Binder design against a DUF4240 domain-containing protein from Enterocloster

Target sequence: MDKDNEVKKERKYYTSGPGKPPIFIQAILYEKKMSAIDFFHLTDACLDWEKQGDDIAVIEPLVTLLAAWGDDLIFAFHDTMAELLYSLDTQKIAGDIYKDRSFSADEFLYIRCAALINSKRYYNDIVSGRRKLKGSLSFESILSVPAFAWARVHGKPENEYPHTTKYCYETMSNIEGWKGKTERED

Starting minibinder: MKKYRIIYDEDEDYYKYEDDEEYFVLYEIFEALKEFLENVKIDSEDREALQSLIERIRKRLKKYF

This is the structural model for those sequences.
Amino acid sequence: MDKDNEVKKERKYYTSGPGKPPIFIQAILYEKKMSAIDFFHLTDACLDWEKQGDDIAVIEPLVTLLAAWGDDLIFAFHDTMAELLYSLDTQKIAGDIYKDRSFSADEFLYIRCAALINSKRYYNDIVSGRRKLKGSLSFESILSVPAFAWARVHGKPENEYPHTTKYCYETMSNIEGWKGKTERED
Amino acid sequence: MKKYRIIYDEDEDYYKYEDDEEYFVLYEIFEALKEFLENVKIDSEDREALQSLIERIRKRLKKYF
């Protein structure tokens, strides 16, 4: 199957290019911080749902947009993503999903990820308790976006991604959100 | 069979922005990506992905005209 005349392609590099980014991205680059509003603007505008069923194709435009303006945008996006996921990491939200089925820490993370790709209103209603997070929706692949964008900028493997987010978003990392269970039940 | 997004129905609304805010954000992204593609060398796969994004944004912008 592998043909001798196939050429390995180096991943291309983006730097802060000669074109100016949108004004809201310029502000993010200056502050090195992304608001939740701007985060949801990017997930709303830049995911290709016409390619649903192929997660890599769905996220590709977002990956490419973040890579276009470089590391500070990528890291700010990742920090905001982590904070949004951290805020959903609570016993109450998990309890709404796992009443009648086995808890899975990884599955809960992926279900929380779906709240990042629907709408700011869906997200806010869940975090405020006005609606329940839908356990039937998940989108693990949003977690790959920062490392994929970074790897594209630098022509390096994704596993060399250097950024550590301010918030940890692994399930149960938000200790305050799980205080209602101080003893193990079941 | 994976489900990613809320399917709009009678019991749910899908709101992202006020119409004016959506227009300005989409227009800024649209123009910046076009300028980026005119001024920066990238490989053909990434160029195609950004051109597809630009076209999707252009279609969404049409509802404001």

All structures and effects on binding described here are computer predictions, and none was measured in a laboratory.

1. What does Arg60→Thr, in the binder's third helix, do to the starting design? Result: The change is predicted to impair binding. Arg60 forms a salt bridge with the target's Asp44 and a hydrogen bond to its backbone. With threonine, the binder cannot be placed reliably, perhaps because a short, uncharged side chain cannot replace that link. The starting design remains the current lead.

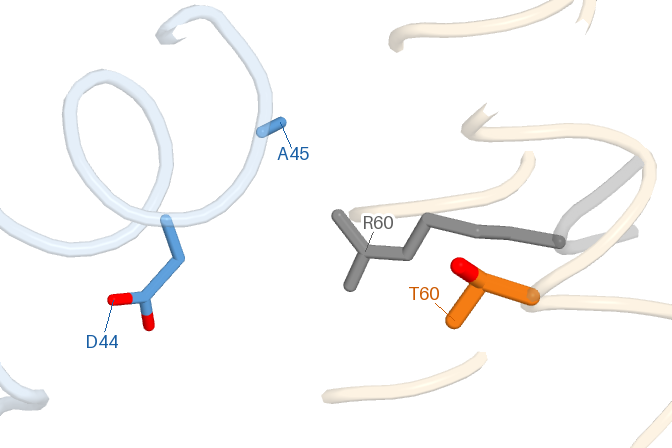
Arg60→Thr near the target's Asp44 and Ala45, with the old side chain gray, the new one orange and target residues blue. Dashes in these pictures mark polar contacts in a single prediction; some don't hold up in repeat predictions, and the text doesn't count them.

2. How does Leu33→Lys, in the second helix, fare? Result: It is predicted to be deleterious and is dropped. Leu33 rests against the target's Leu65, whereas the lysine variant has no dependable docking position. A likely reason is the cost of bringing a charge onto a hydrophobic surface.

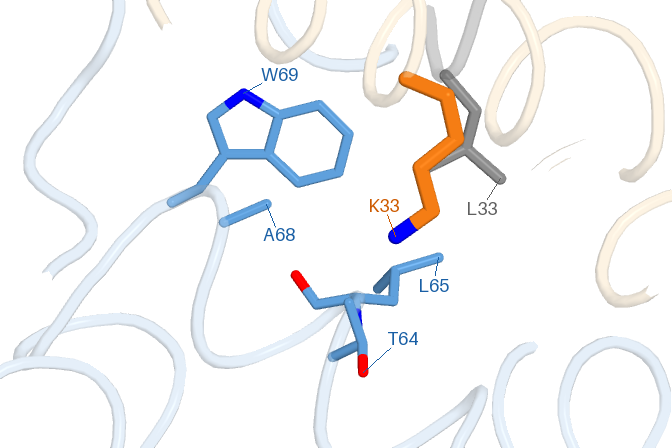
Leu33→Lys, laid onto the earlier pose, with the target's Thr64, Leu65, Ala68 and Trp69.

3. What follows from Tyr4→Trp + Leu26→Phe, in the opening loop and second helix? Result: The pair is predicted to impair binding, so neither change is kept. Tyr4 lies against the target's Trp49, Gln52 and Phe139 and hydrogen-bonds to Asp55, while the binder's Leu26 meets the target's Ala45. The variant's placement is uncertain. Either larger ring could crowd its site, but this step cannot say which.

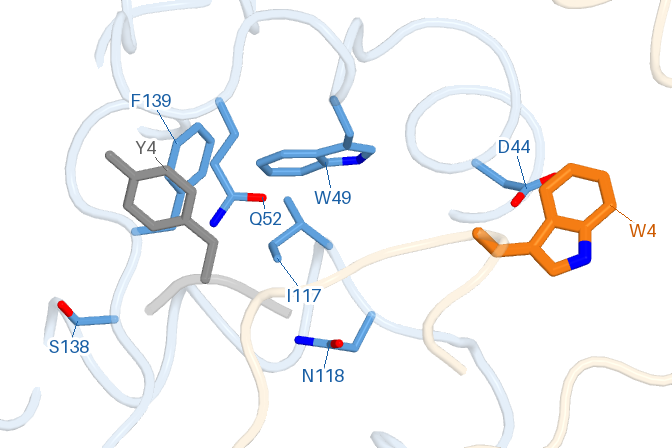
Tyr4→Trp, laid onto the earlier pose, with target residues including Trp49, Gln52, Asn118 and Phe139.

4. What is the effect of Glu35→Asp, in the second helix? Result: This change is predicted to improve binding greatly, giving a new current lead. Glu35 touches the target's Gly19, and the shorter aspartate only grazes Pro18, Gly19 and Lys20. Elsewhere, the binder's Asp46 gains contact with the target's Thr64, and its Arg5 loses a hydrogen bond to the backbone of the target's Ile117. These small differences do not explain so large a gain.

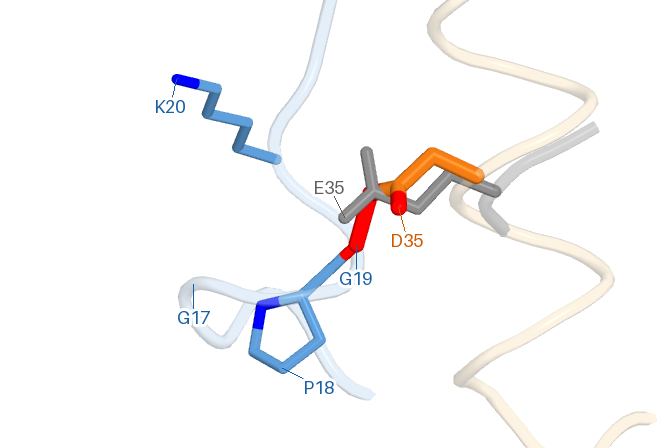
Glu35→Asp beside the target's Pro18, Gly19 and Lys20.

5. How does Ile6→Trp + Asp35→Met, in the opening loop and second helix, compare with the current lead? Result: The combination is predicted to be strongly deleterious and is discarded. Ile6 nestles among the target's Asn118, Tyr122 and Lys134. Tryptophan keeps the backbone hydrogen bond to Asn118 but lies against Arg131 and Lys134, losing Tyr122. The binder's Met35 finds no lasting partner. The indole may be too bulky for the isoleucine's site, though neither change is tested alone.

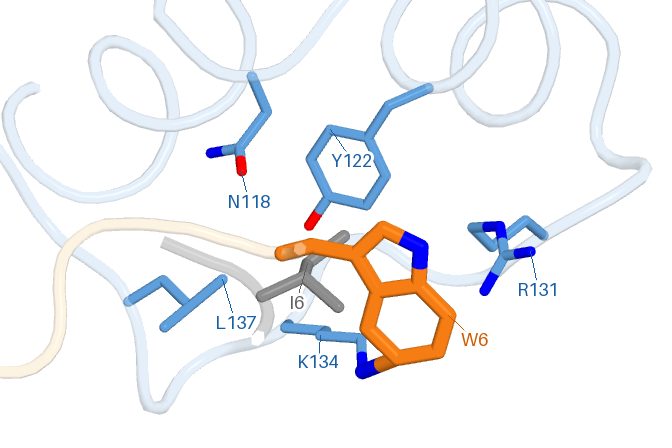
Ile6→Trp with the target's Asn118, Tyr122, Arg131, Lys134 and Leu137.

6. What about Ile42→Lys + Asp46→Gly, in the third helix and the loop before it? Result: Together they are predicted to impair binding severely, and the current lead stands. The binder's Ile42 touches the target's Tyr13, a contact lysine gives up. Asp46, although close to the target's like-charged Glu60, hydrogen-bonds to Tyr13 and forms a salt bridge with Arg152. Glycine merely brushes Glu60, and the binder's Glu45 takes over the bridge. The lost contacts, or a helix loosened by glycine, may be responsible.

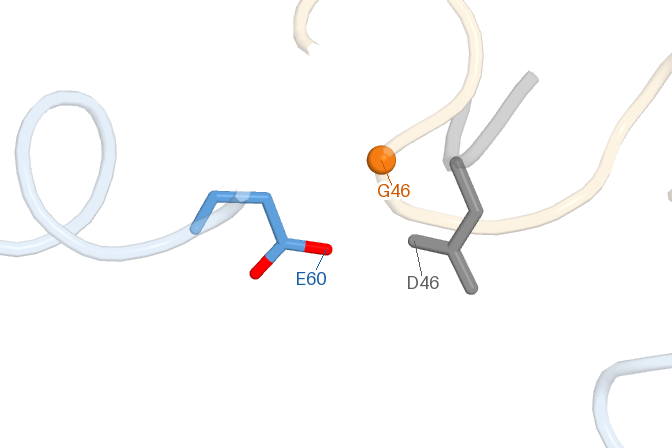
Asp46→Gly near the target's Glu60, with the old binder laid onto the new pose.

7. Where does Asp13→Glu + Phe36→Ile, in the first and second helices, leave the design? Result: The pair is predicted to be beneficial, and both changes enter the current lead. Neither acid at binder position 13 holds on to the target. Phe36 contacts the target's Tyr13, Ala68 and Trp69, and isoleucine keeps the last two while trading Tyr13 for Pro18 and Leu65. The binder shifts, bringing its Ile29 against the target's His41 and Ala45. A compact, branched side chain may seat the helix better, but a contribution from Glu13 cannot be excluded.

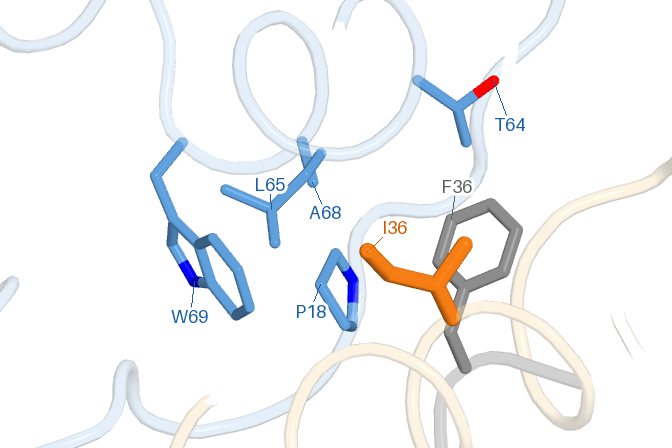
Phe36→Ile with the target's Pro18, Leu65, Ala68 and Trp69, the old binder laid onto the new pose.

8. What does Lys3→Leu do in the opening loop? Result: It is predicted to impair binding sharply and is not retained. Lysine and leucine make the same backbone-to-backbone hydrogen bond with the target's Ser138, so the contacts leave the loss unexplained. The positive charge may matter, or leucine may be poorly suited to an exposed position.

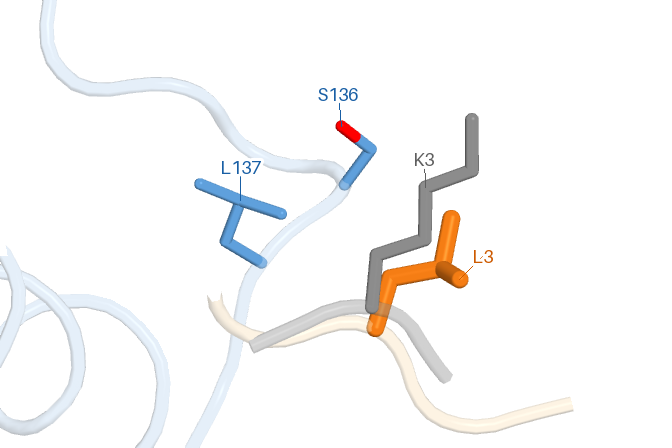
Lys3→Leu beside the target's Ser136 and Leu137.

9. How does Tyr8→Phe + Asp35→Met, in the opening loop and second helix, turn out? Result: This pairing is predicted to improve binding and becomes the current lead. Tyr8 has no stable partner, whereas phenylalanine lies against the target's Arg131. Met35 keeps the aspartate's contact with the target's Pro18 and adds Gly19. The binder's Lys3 loses its backbone bond to the target's Ser138. Both new side chains offer nonpolar surface, and either could account for the gain. Met35's presence here points toward Trp6 as the liability in step 5, although the surrounding design differs.

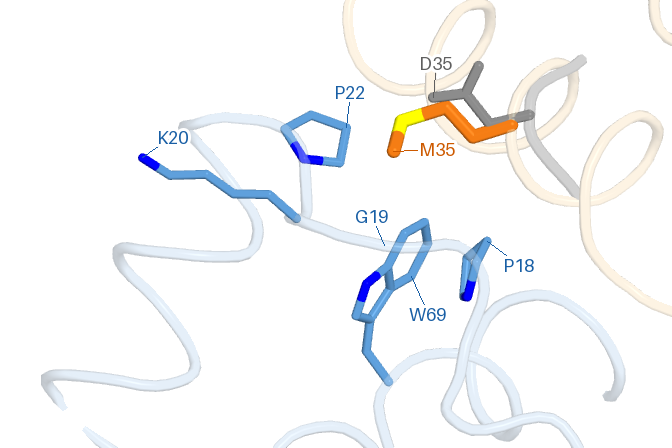
Asp35→Met with the target's Pro18, Gly19, Lys20, Pro22 and Trp69.

10. What comes of Lys3→Glu + Ile57→Phe, in the opening loop and third helix? Result: The two are predicted to be highly deleterious, and both are dropped. In the current lead, Lys3 only skims the target's Leu137, and Ile57 sits against its Ala45. The variant cannot be docked with any certainty. Step 8 makes the loss of lysine a suspect, but phenylalanine could also crowd Ala45.

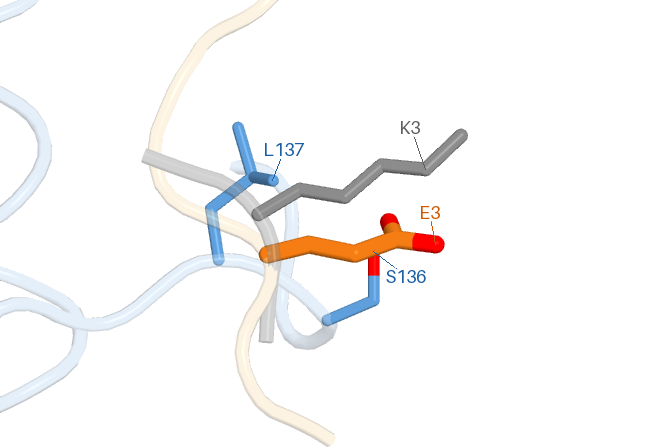
Lys3→Glu beside the target's Ser136 and Leu137.

11. What effect does Ala49→Gly have in the third helix? Result: The change is predicted to be neutral, so the current lead keeps alanine. Both residues make only glancing contact with the target's Asp48 and Lys51, suggesting that the methyl group adds little. New contacts from the binder's Tyr15 and Tyr17 to the target's Asn118 and Asp44, respectively, bring no evident advantage.

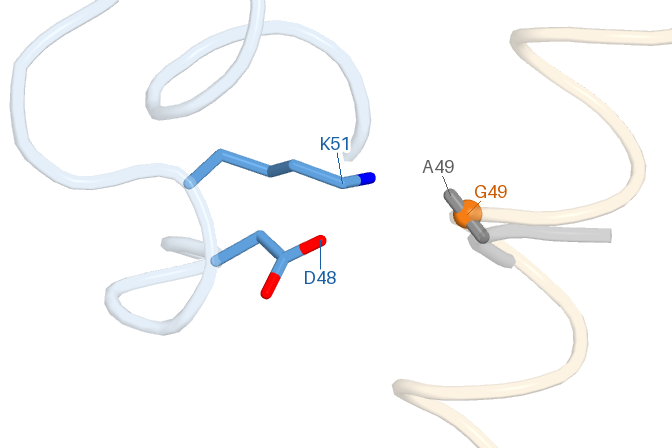
Ala49→Gly near the target's Asp48 and Lys51.

12. How does the design respond to Glu28→Ser, in the second helix? Result: Serine is predicted to impair binding substantially and is rejected. Glu28 lies along the target's Pro22 and Phe24, but serine reaches only Phe24. The binder's Tyr14 and Tyr17 also lose their hydrogen bonds to the target's Asp125 and Asp44, respectively. Glutamate's longer side chain may help hold the binder in a position that supports these distant bonds.

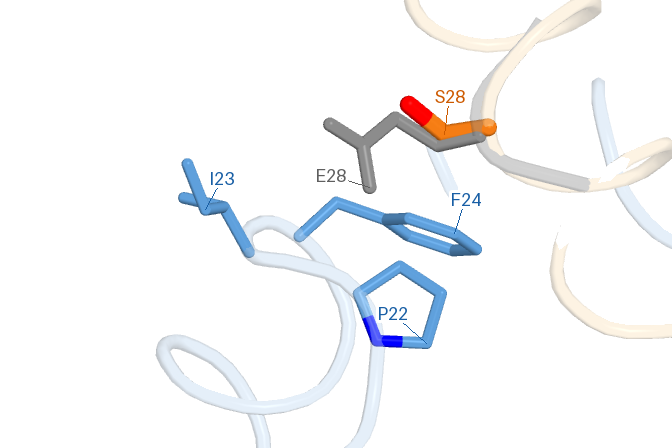
Glu28→Ser with the target's Pro22, Ile23 and Phe24.

13. What happens with Lys3→Glu + Ile29→Leu, in the opening loop and second helix? Result: This variant is predicted to be strongly deleterious, leaving the current lead in place. Lys3 has little direct contact, while Ile29 fits among the target's Phe24, His41, Leu42 and Ala45. No trustworthy arrangement emerges after the changes. Leucine's different branching might fit poorly, but Glu3, shared with step 10, could explain the loss by itself.

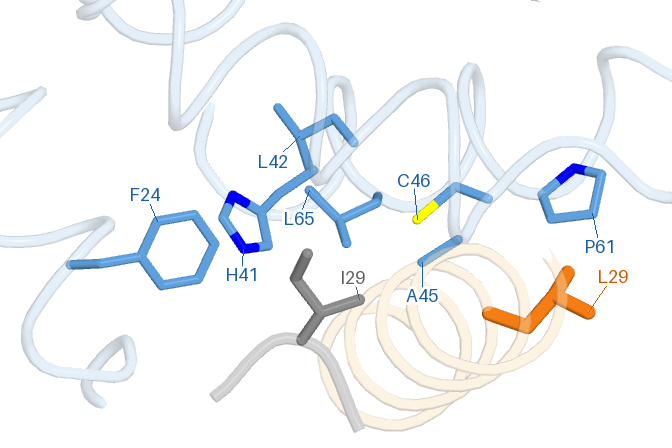
Ile29→Leu, laid onto the earlier pose, with target residues including Phe24, His41, Leu42 and Ala45.

14. How does Glu28→Ser + Leu33→His, both in the second helix, compare? Result: The pair is predicted to impair binding greatly and is set aside. Glu28 meets the target's Pro22 and Phe24, and Leu33 its Leu65, but the variant's position is unresolved. Ser28 alone gives a large predicted loss in step 12, so histidine's share is unknown.

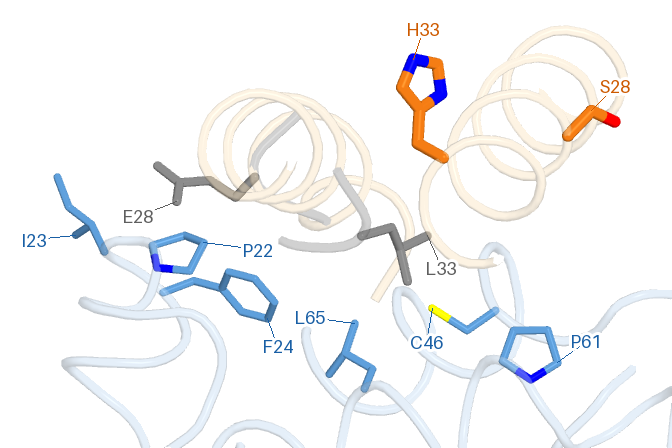
Glu28→Ser + Leu33→His, laid onto the earlier pose, with target residues including Pro22, Phe24 and Leu65.

15. What does Leu33→His + Leu53→Ala, in the second and third helices, yield? Result: These changes are predicted to be severely deleterious, and neither is adopted. Leu33 covers the target's Leu65, and Leu53 its Cys46 and Pro61. With a polar ring and a much smaller side chain in their places, the binder finds no convincing seat. Lost hydrophobic packing is a plausible cause, consistent with step 2, though the two effects cannot be separated.

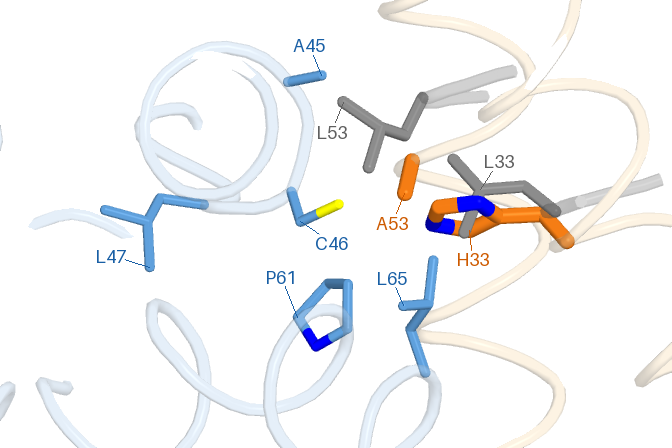
Leu33→His + Leu53→Ala with target residues including Cys46, Pro61 and Leu65.

The best design is the one from step 9, carrying Tyr8→Phe + Asp13→Glu + Glu35→Met + Phe36→Ile. Its interface is modelled with confidence, and it is predicted to bind far better than the starting design.

Final sequence: MKKYRIIFDEDEEYYKYEDDEEYFVLYEIFEALKMILENVKIDSEDREALQSLIERIRKRLKKYF

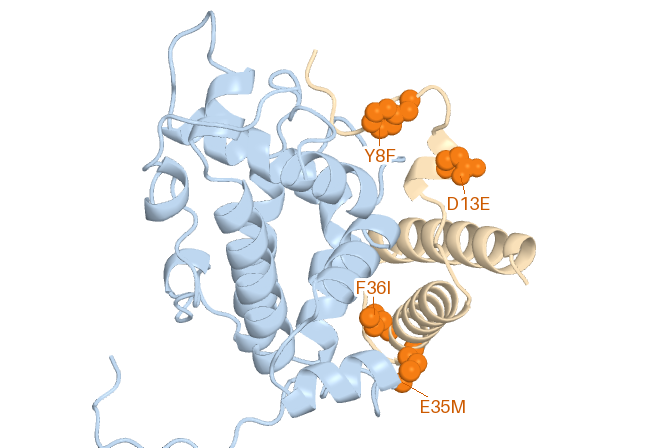
The final complex, with the target pale blue, the binder pale orange and side chains that differ from the start as orange spheres.

For this target, the predictions favor a hydrophobic binder face: Ile29 against the target's Phe24 and Leu42, Leu33 against Leu65, Ile36 against Ala68 and Trp69, and Leu53 and Ile57 against Pro61 and Ala45, respectively. In the opening loop, they favor keeping Tyr4 by the target's Trp49 and Phe139, and Ile6 by its Tyr122. Phe8 near the target's Arg131 and Met35 near its Pro18 are supported as a pair.

Single changes give the clearest case for keeping the binder's Leu33, positively charged Arg60 opposite the target's Asp44, a long Glu28 along the target's Pro22, and Lys3, whose role remains unexplained. Binder position 49 tolerates alanine or glycine. The predictions argue against a charge at binder position 33 and short side chains at 28 or 60. Less firmly, because these come only from paired changes, they disfavor bulkier rings at 4, 6, 26 and 57, glycine at 46 and alanine at 53.